Biochemist: A methionine lies on a helix of this target, a tail assembly chaperone, with hydrophobic neighbours and acidic side chains close by. An 81-residue helical minibinder is designed against that surface.

The target sequence is MSAIDKIKDHYNALDNATPKVVEEWGLTIYKQPINLEKKGRLFKKMEIDAIEGLAYVLIELALDEQGKNLFTLEHKMHLMKKADPDLVSEVATWLMQTPSKKDIKKK

The starting binder is MEEDEEEIERLMFEVRRAILRASRRLEKLDDDGNGEIRKELKKIINRALKYFLFYHPFDDEEALREILRAVERVLRELEKR

Backbone model:
């Protein structure tokens, strides 16, 4: 097994995160594991405006149960101005978290 | 242990709430004579959120408290205005 195959296997294992139920929105949100390209893009957005950056986290990483993005760029202003900011920030925080190593040891 | 994880979750909640409050207060700051301080405080808020989200301090209570203190200083500065 090559080094790159081991790296790929580790990344694919992250895709097993339990989805987040947001009862206030009637949504179940699935997490796309963040990669280096998305991380860099989000980092740049937050240098400009941290609150706008939170909306970008949902746009980039939040998926439905079919693995399709829940939000598009057209939804950015709605997320920023017409959504509960406590919920948006909580969901964004959850989307950015990586599963811990303790979740892996059980196997 | 479990108690440490609960404290970390409490701190994460407090950091998020403080950042959002500081951002709202900064947005309402009058433009007259405040352009330089607005820019400085916005940089601090942006840095705090970046550190919180990108460096994953959720296993490090002291890092979370440091972020919270930095944002609370922003809030105190905004209250003078």

Structural biologist: That is the target's Met46, which faces the binder's second helix. All the structures and binding changes here are computational predictions, not observations. Each variant is compared with the baseline, the best design up to that point.

Biochemist: What happens with Leu49→Ala + Leu53→Pro?

Structural biologist: A large predicted loss, with no reliable placement on the target. In the baseline's second helix, Leu49 touches target Ala50 and Leu54, while Leu53 meets Met46, Thr93 and Met96. Alanine removes hydrophobic bulk and proline tends to break helices, so either could be responsible.

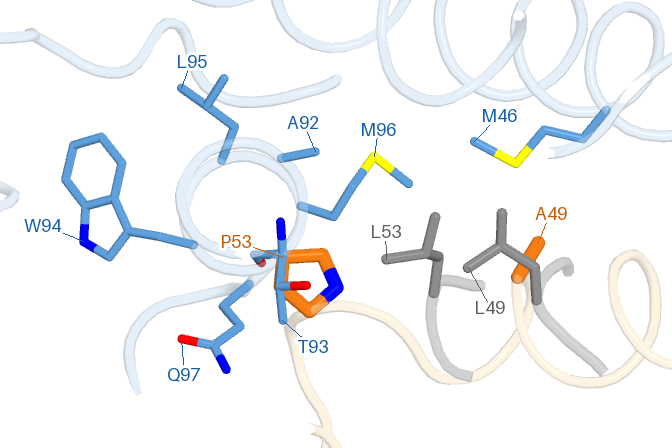
Leu49→Ala + Leu53→Pro laid onto the baseline's pose near target Met46, Thr93 and Met96, with old side chains gray, new ones orange and target residues blue. Only one of the repeated predictions is pictured each time, with dashes for its possible hydrogen bonds; the text counts only contacts that most of the models share.

Biochemist: And Lys50→Met + Leu53→Ile?

Structural biologist: The predicted loss is large, and the binding position becomes uncertain. Binder Lys50 lies along target Phe43 and Met46 and forms a salt bridge with Glu47. Methionine gives up that charge, while isoleucine branches nearer the backbone than leucine and may fit differently. Their effects can't be separated.

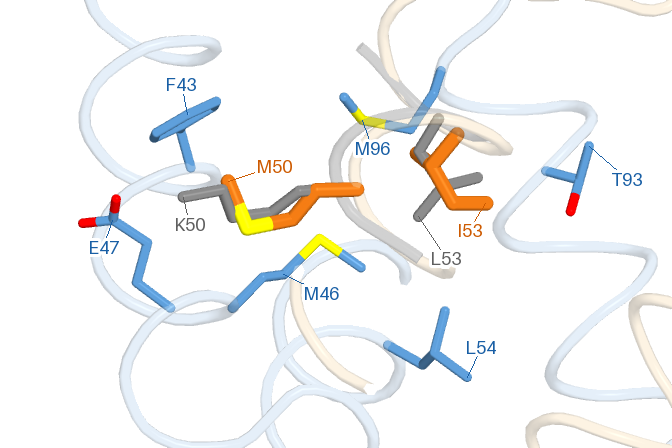
Lys50→Met + Leu53→Ile beside target Phe43, Met46, Glu47 and Met96.

Biochemist: What about Phe54→Asp?

Structural biologist: It brings a large predicted loss and no dependable pose. The ring, also on the second helix, rests against target Lys39, Leu42, Phe43, Met46 and Met96. A short, charged side chain probably suits this mostly oily patch poorly, since it is costly to take out of water.

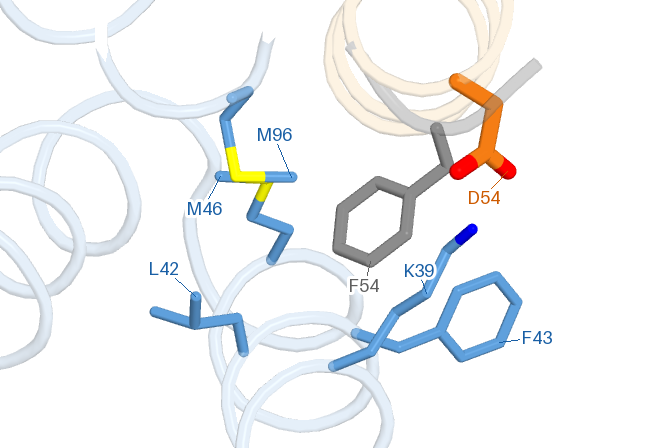
Phe54→Asp laid onto the baseline's pose near target Leu42, Phe43, Met46 and Met96.

Biochemist: How does Glu5→Val fare?

Structural biologist: It is a predicted loss. Neither side chain, early in the first helix, keeps in touch with the target. Elsewhere, binder Asn46 adds a hydrogen bond to the backbone of target Met46, and binder His56 reaches target Gln97, so the contacts don't explain the result.

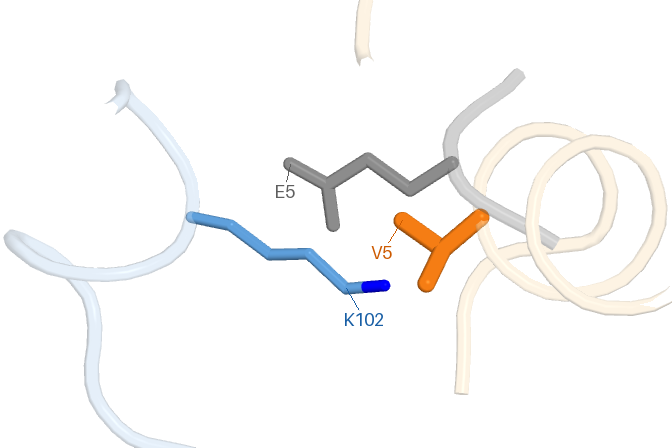
Glu5→Val with target Lys102.

Biochemist: What comes of Lys42→Met + Phe52→Met?

Structural biologist: A large predicted loss, leaving the complex poorly defined. On the second helix, Lys42 pairs with Asp49 in a target loop, and Phe52 leans on target Thr93. The methionines remove a charge and a ring together, so I can't single out either.

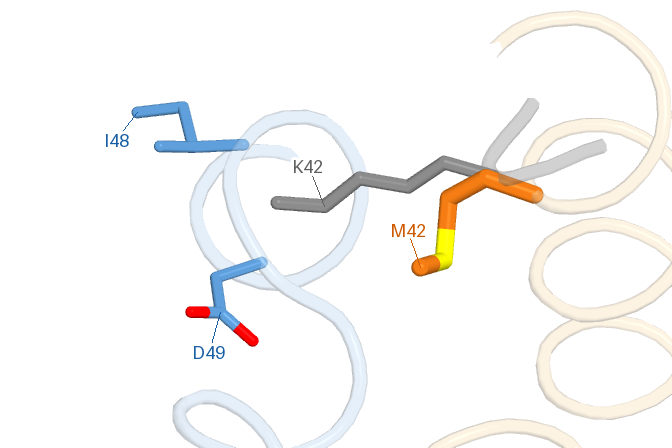
Lys42→Met near target Ile48 and Asp49.

Biochemist: And Lys42→Glu?

Structural biologist: Here too the predicted loss is large, with no trustworthy pose. Glutamate puts a negative charge where lysine makes its salt bridge to target Asp49, probably turning attraction into repulsion.

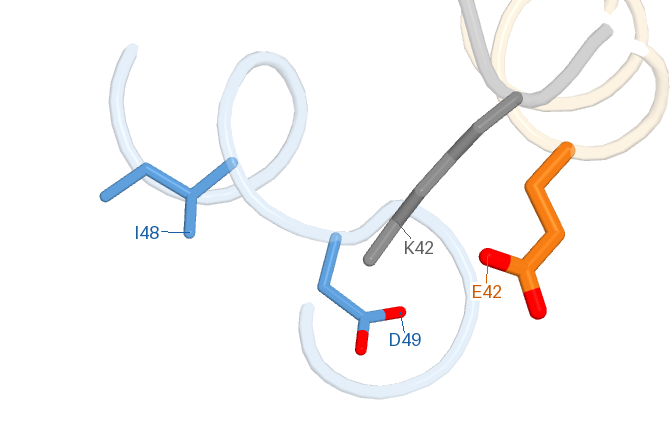
Lys42→Glu near target Ile48 and Asp49.

Biochemist: What does Leu53→Met do?

Structural biologist: It gives a predicted loss. Methionine keeps leucine's contacts with target Met46, Thr93 and Met96 and adds Ala92, but binder Lys50 loses touch with Met46. A flexible chain may fill this spot less firmly, even though it reaches farther.

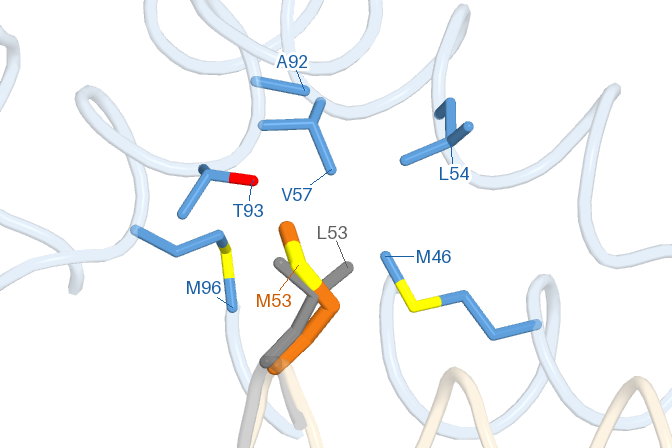
Leu53→Met among target Met46, Ala92, Thr93 and Met96.

Biochemist: And Leu20→Phe?

Structural biologist: That carries a large predicted loss, and the binder has no clear place to sit. Leu20, on its first helix, rests on target Pro85. Phenylalanine is also hydrophobic, so the trouble is more likely size or shape.

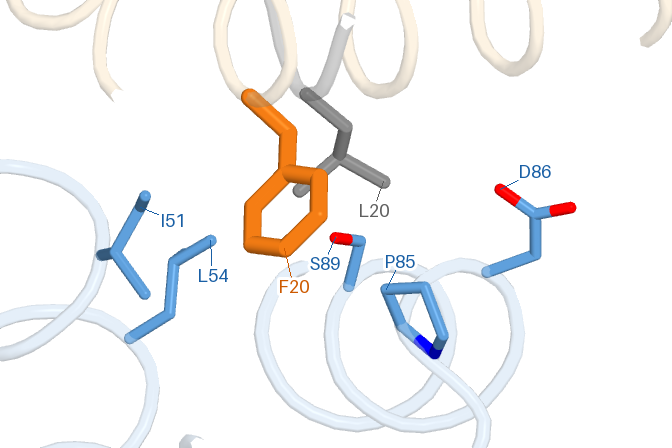
Leu20→Phe near target Ile51, Pro85 and Asp86.

Biochemist: How about Leu20→Val + Phe52→Gln?

Structural biologist: The result is a large predicted loss without a credible pose. Valine may fall short of target Pro85, and glutamine puts a flexible polar chain where a ring covers target Thr93. Either or both could matter.

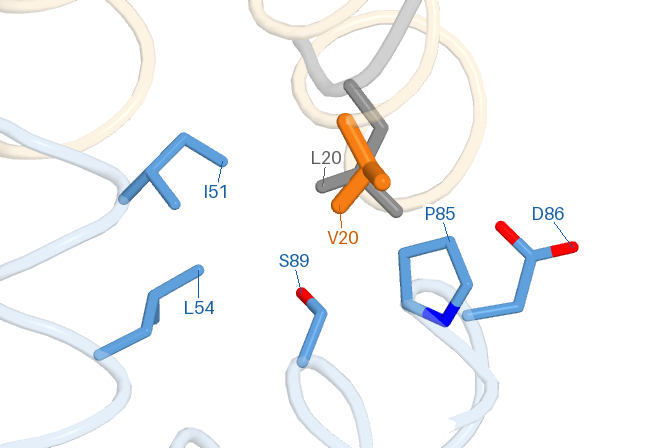
Leu20→Val near target Ile51, Pro85 and Asp86.

Biochemist: What happens with Leu20→Phe + Lys50→Phe?

Structural biologist: Another large predicted loss, and the docking is again unreliable. The ring at binder position 50 can't keep the salt bridge to target Glu47. But Leu20→Phe does similar damage alone, so this says little about position 50.

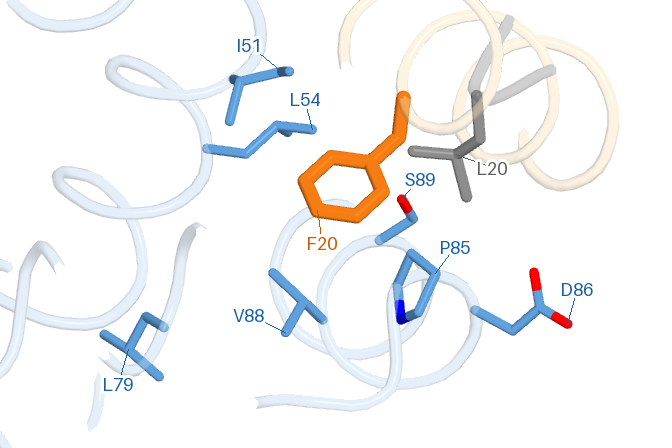
Leu20→Phe near target Leu54, Pro85 and Val88.

Biochemist: And Leu53→Phe?

Structural biologist: This is a predicted gain, and it becomes the baseline. The ring keeps target Met46 and Thr93 and trades Met96 for Leu54. A broad, rigid side chain may fill this hydrophobic spot better than leucine or methionine.

The whole binder shifts, too. Its Phe13 meets target Asp86, its Arg24 takes over from Ser23 against target Ile51, and its Glu27 comes near the like charge of target Asp49. The salt bridge from binder Lys42 is lost, so a gain is possible without it.

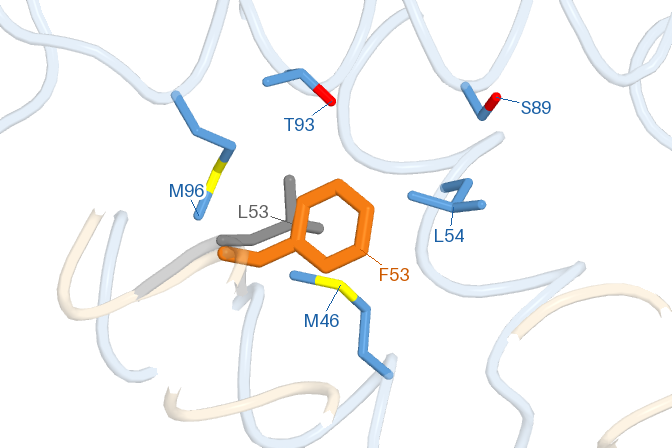
Leu53→Phe among target Met46, Leu54, Thr93 and Met96.

Biochemist: What about Phe52→Tyr + His56→Val?

Structural biologist: The pair earns a predicted gain and joins Phe53 in the baseline. Tyrosine stays against target Thr93 and adds a hydrogen bond to it, a natural match for threonine's hydroxyl. Binder His56 has been touching target Met96 and Gln97, with hydrogen bonds to Lys39 and the Met96 backbone. Valine keeps only the Gln97 contact.

The pose moves again: binder Ser23 and Lys42 recover their partners, the Phe13 and Arg24 contacts go, and Glu27 leaves target Asp49. Neither replacement can take the credit alone.

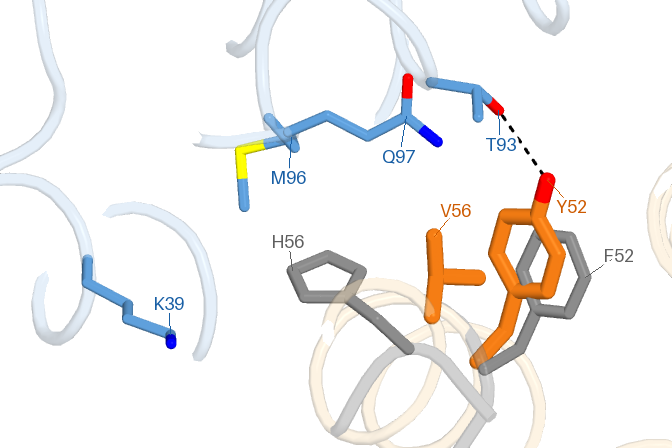
Phe52→Tyr + His56→Val beside target Lys39, Thr93, Met96 and Gln97.

Biochemist: How does Arg17→Tyr + Ile19→Tyr fare?

Structural biologist: It suffers a large predicted loss, with no settled arrangement. On the first helix, Arg17 forms a salt bridge with target Asp86, and Ile19 just grazes target Ala50. The cause could be the missing charge, crowding by the rings, or both.

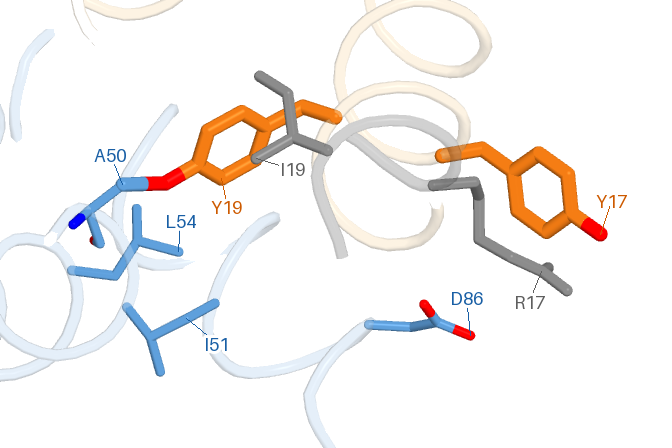
Arg17→Tyr + Ile19→Tyr near target Ala50, Ile51 and Asp86.

Biochemist: And Lys42→Tyr?

Structural biologist: A predicted loss. Lysine lies against target Asp49 and pairs with its charge, whereas tyrosine makes no lasting contact with the target. Its hydroxyl apparently can't stand in for a positive charge.

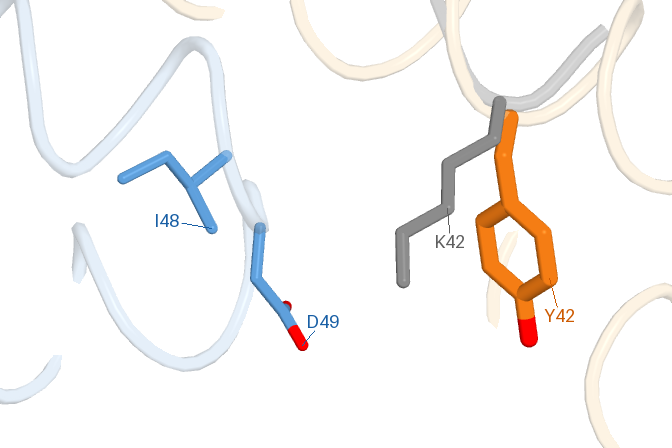
Lys42→Tyr near target Ile48 and Asp49.

Biochemist: What comes of Arg16→Leu + Ile45→Glu?

Structural biologist: The predicted loss is large, and the binder's position is in doubt. Arg16 stretches from the first helix across target Ser89 and Glu90, where leucine offers less reach and no polarity. Ile45, on the second helix, only brushes target Ala50, but a charge there might disturb the binder's own packing. Either could be at fault.

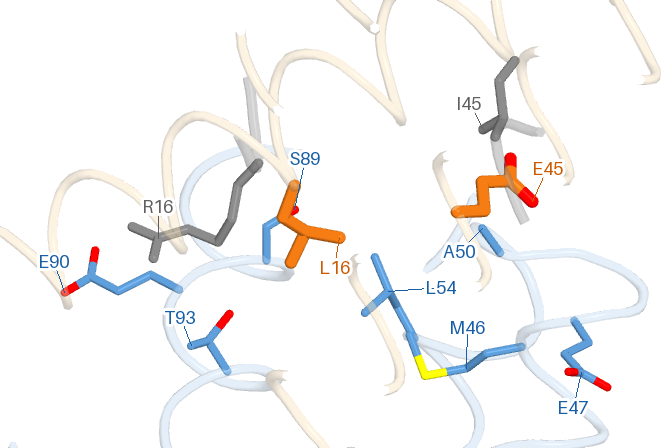
Arg16→Leu + Ile45→Glu near target Ala50, Ser89 and Glu90.

Biochemist: What about Lys50→Ile + Phe54→Ile?

Structural biologist: Together they give a predicted gain and enter the baseline. Binder Ile50 gives up the salt bridge to target Glu47, but still touches that residue and Phe43, and picks up Met46. By now the binder's Phe54 touches only target Phe43, a contact isoleucine preserves. Compact hydrophobic cover may be worth more here than the charge pair, though the two contributions aren't separable.

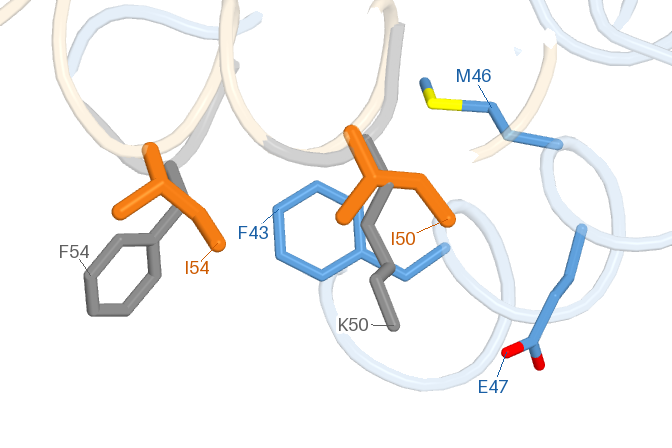
Lys50→Ile + Phe54→Ile against target Phe43, Met46 and Glu47.

Biochemist: And Arg65→Glu?

Structural biologist: Predicted binding is essentially unchanged, so the baseline stays. This position is on the third helix, and neither side chain has a stable contact with the target, which probably explains why reversing the charge matters so little.

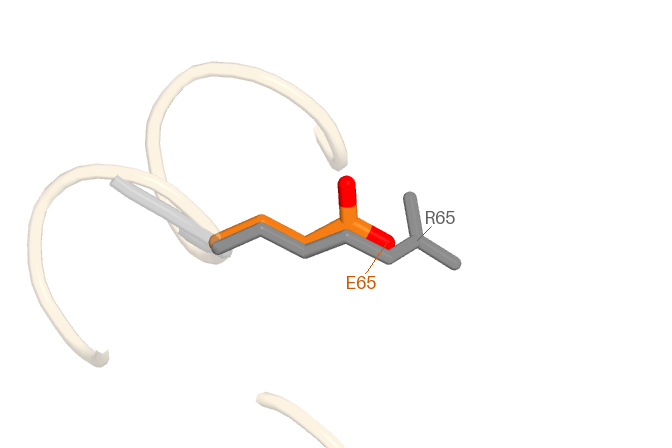
Arg65→Glu, with no target residue close enough to be drawn.

Biochemist: What does Lys42→Trp do?

Structural biologist: It leads to a predicted loss. The salt bridge to target Asp49 disappears, and tryptophan finds no steady partner. As with tyrosine, aromatic bulk seems a poor substitute for charge beside this loop.

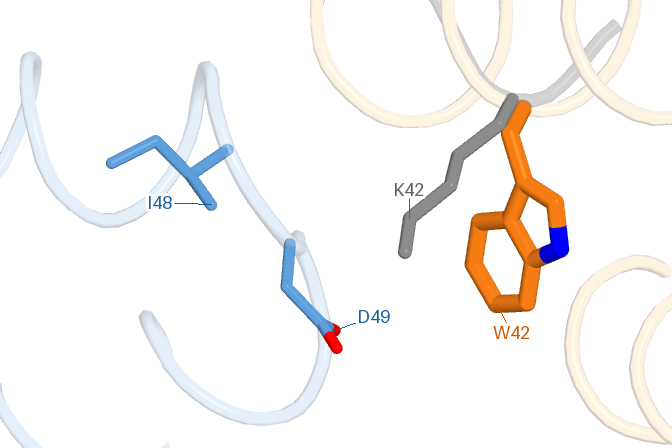
Lys42→Trp near target Ile48 and Asp49.

Biochemist: Which design comes out best overall?

Structural biologist: The one carrying Lys50→Ile + Phe52→Tyr + Leu53→Phe + Phe54→Ile + His56→Val, all on the second helix. It shows a large predicted gain over the start, and its interface is modelled with confidence.

Its sequence is MEEDEEEIERLMFEVRRAILRASRRLEKLDDDGNGEIRKELKKIINRALIYYFIYVPFDDEEALREILRAVERVLRELEKR

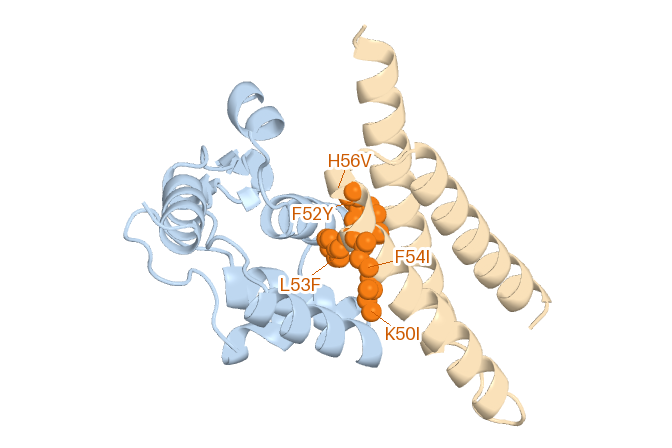
The final complex, with the target pale blue, the binder pale orange and side chains that differ from the start as orange spheres.

Biochemist: So what does this target want from a binder?

Structural biologist: The predictions favor a hydrophobic helix face over the target's Phe43, Met46, Leu54 and Met96. At its centre is binder Phe53, which in the final design touches all of them, plus Ala92 and Thr93. Binder Leu49, Ile50 and Ile54 extend that cover, Tyr52 hydrogen-bonds to target Thr93, and Val56 meets target Gln97. The support for those flanking positions comes mostly from paired replacements, so it is less specific.

Around that core, they favor a positive charge at binder position 42, facing target Asp49, and leucine at 20, against target Pro85. Binder Arg16 hydrogen-bonds to target Ser89, and binder Asn46 to the backbone of target Glu47, Ile48 and Ala50. Both look worth keeping, although Asn46 is never replaced and Arg16 never alone.

They argue against an acid or an aromatic ring at binder position 42, aspartate at 54, phenylalanine at 20 and methionine at 53. Proline within the contact helix is also best avoided, on general chemical grounds.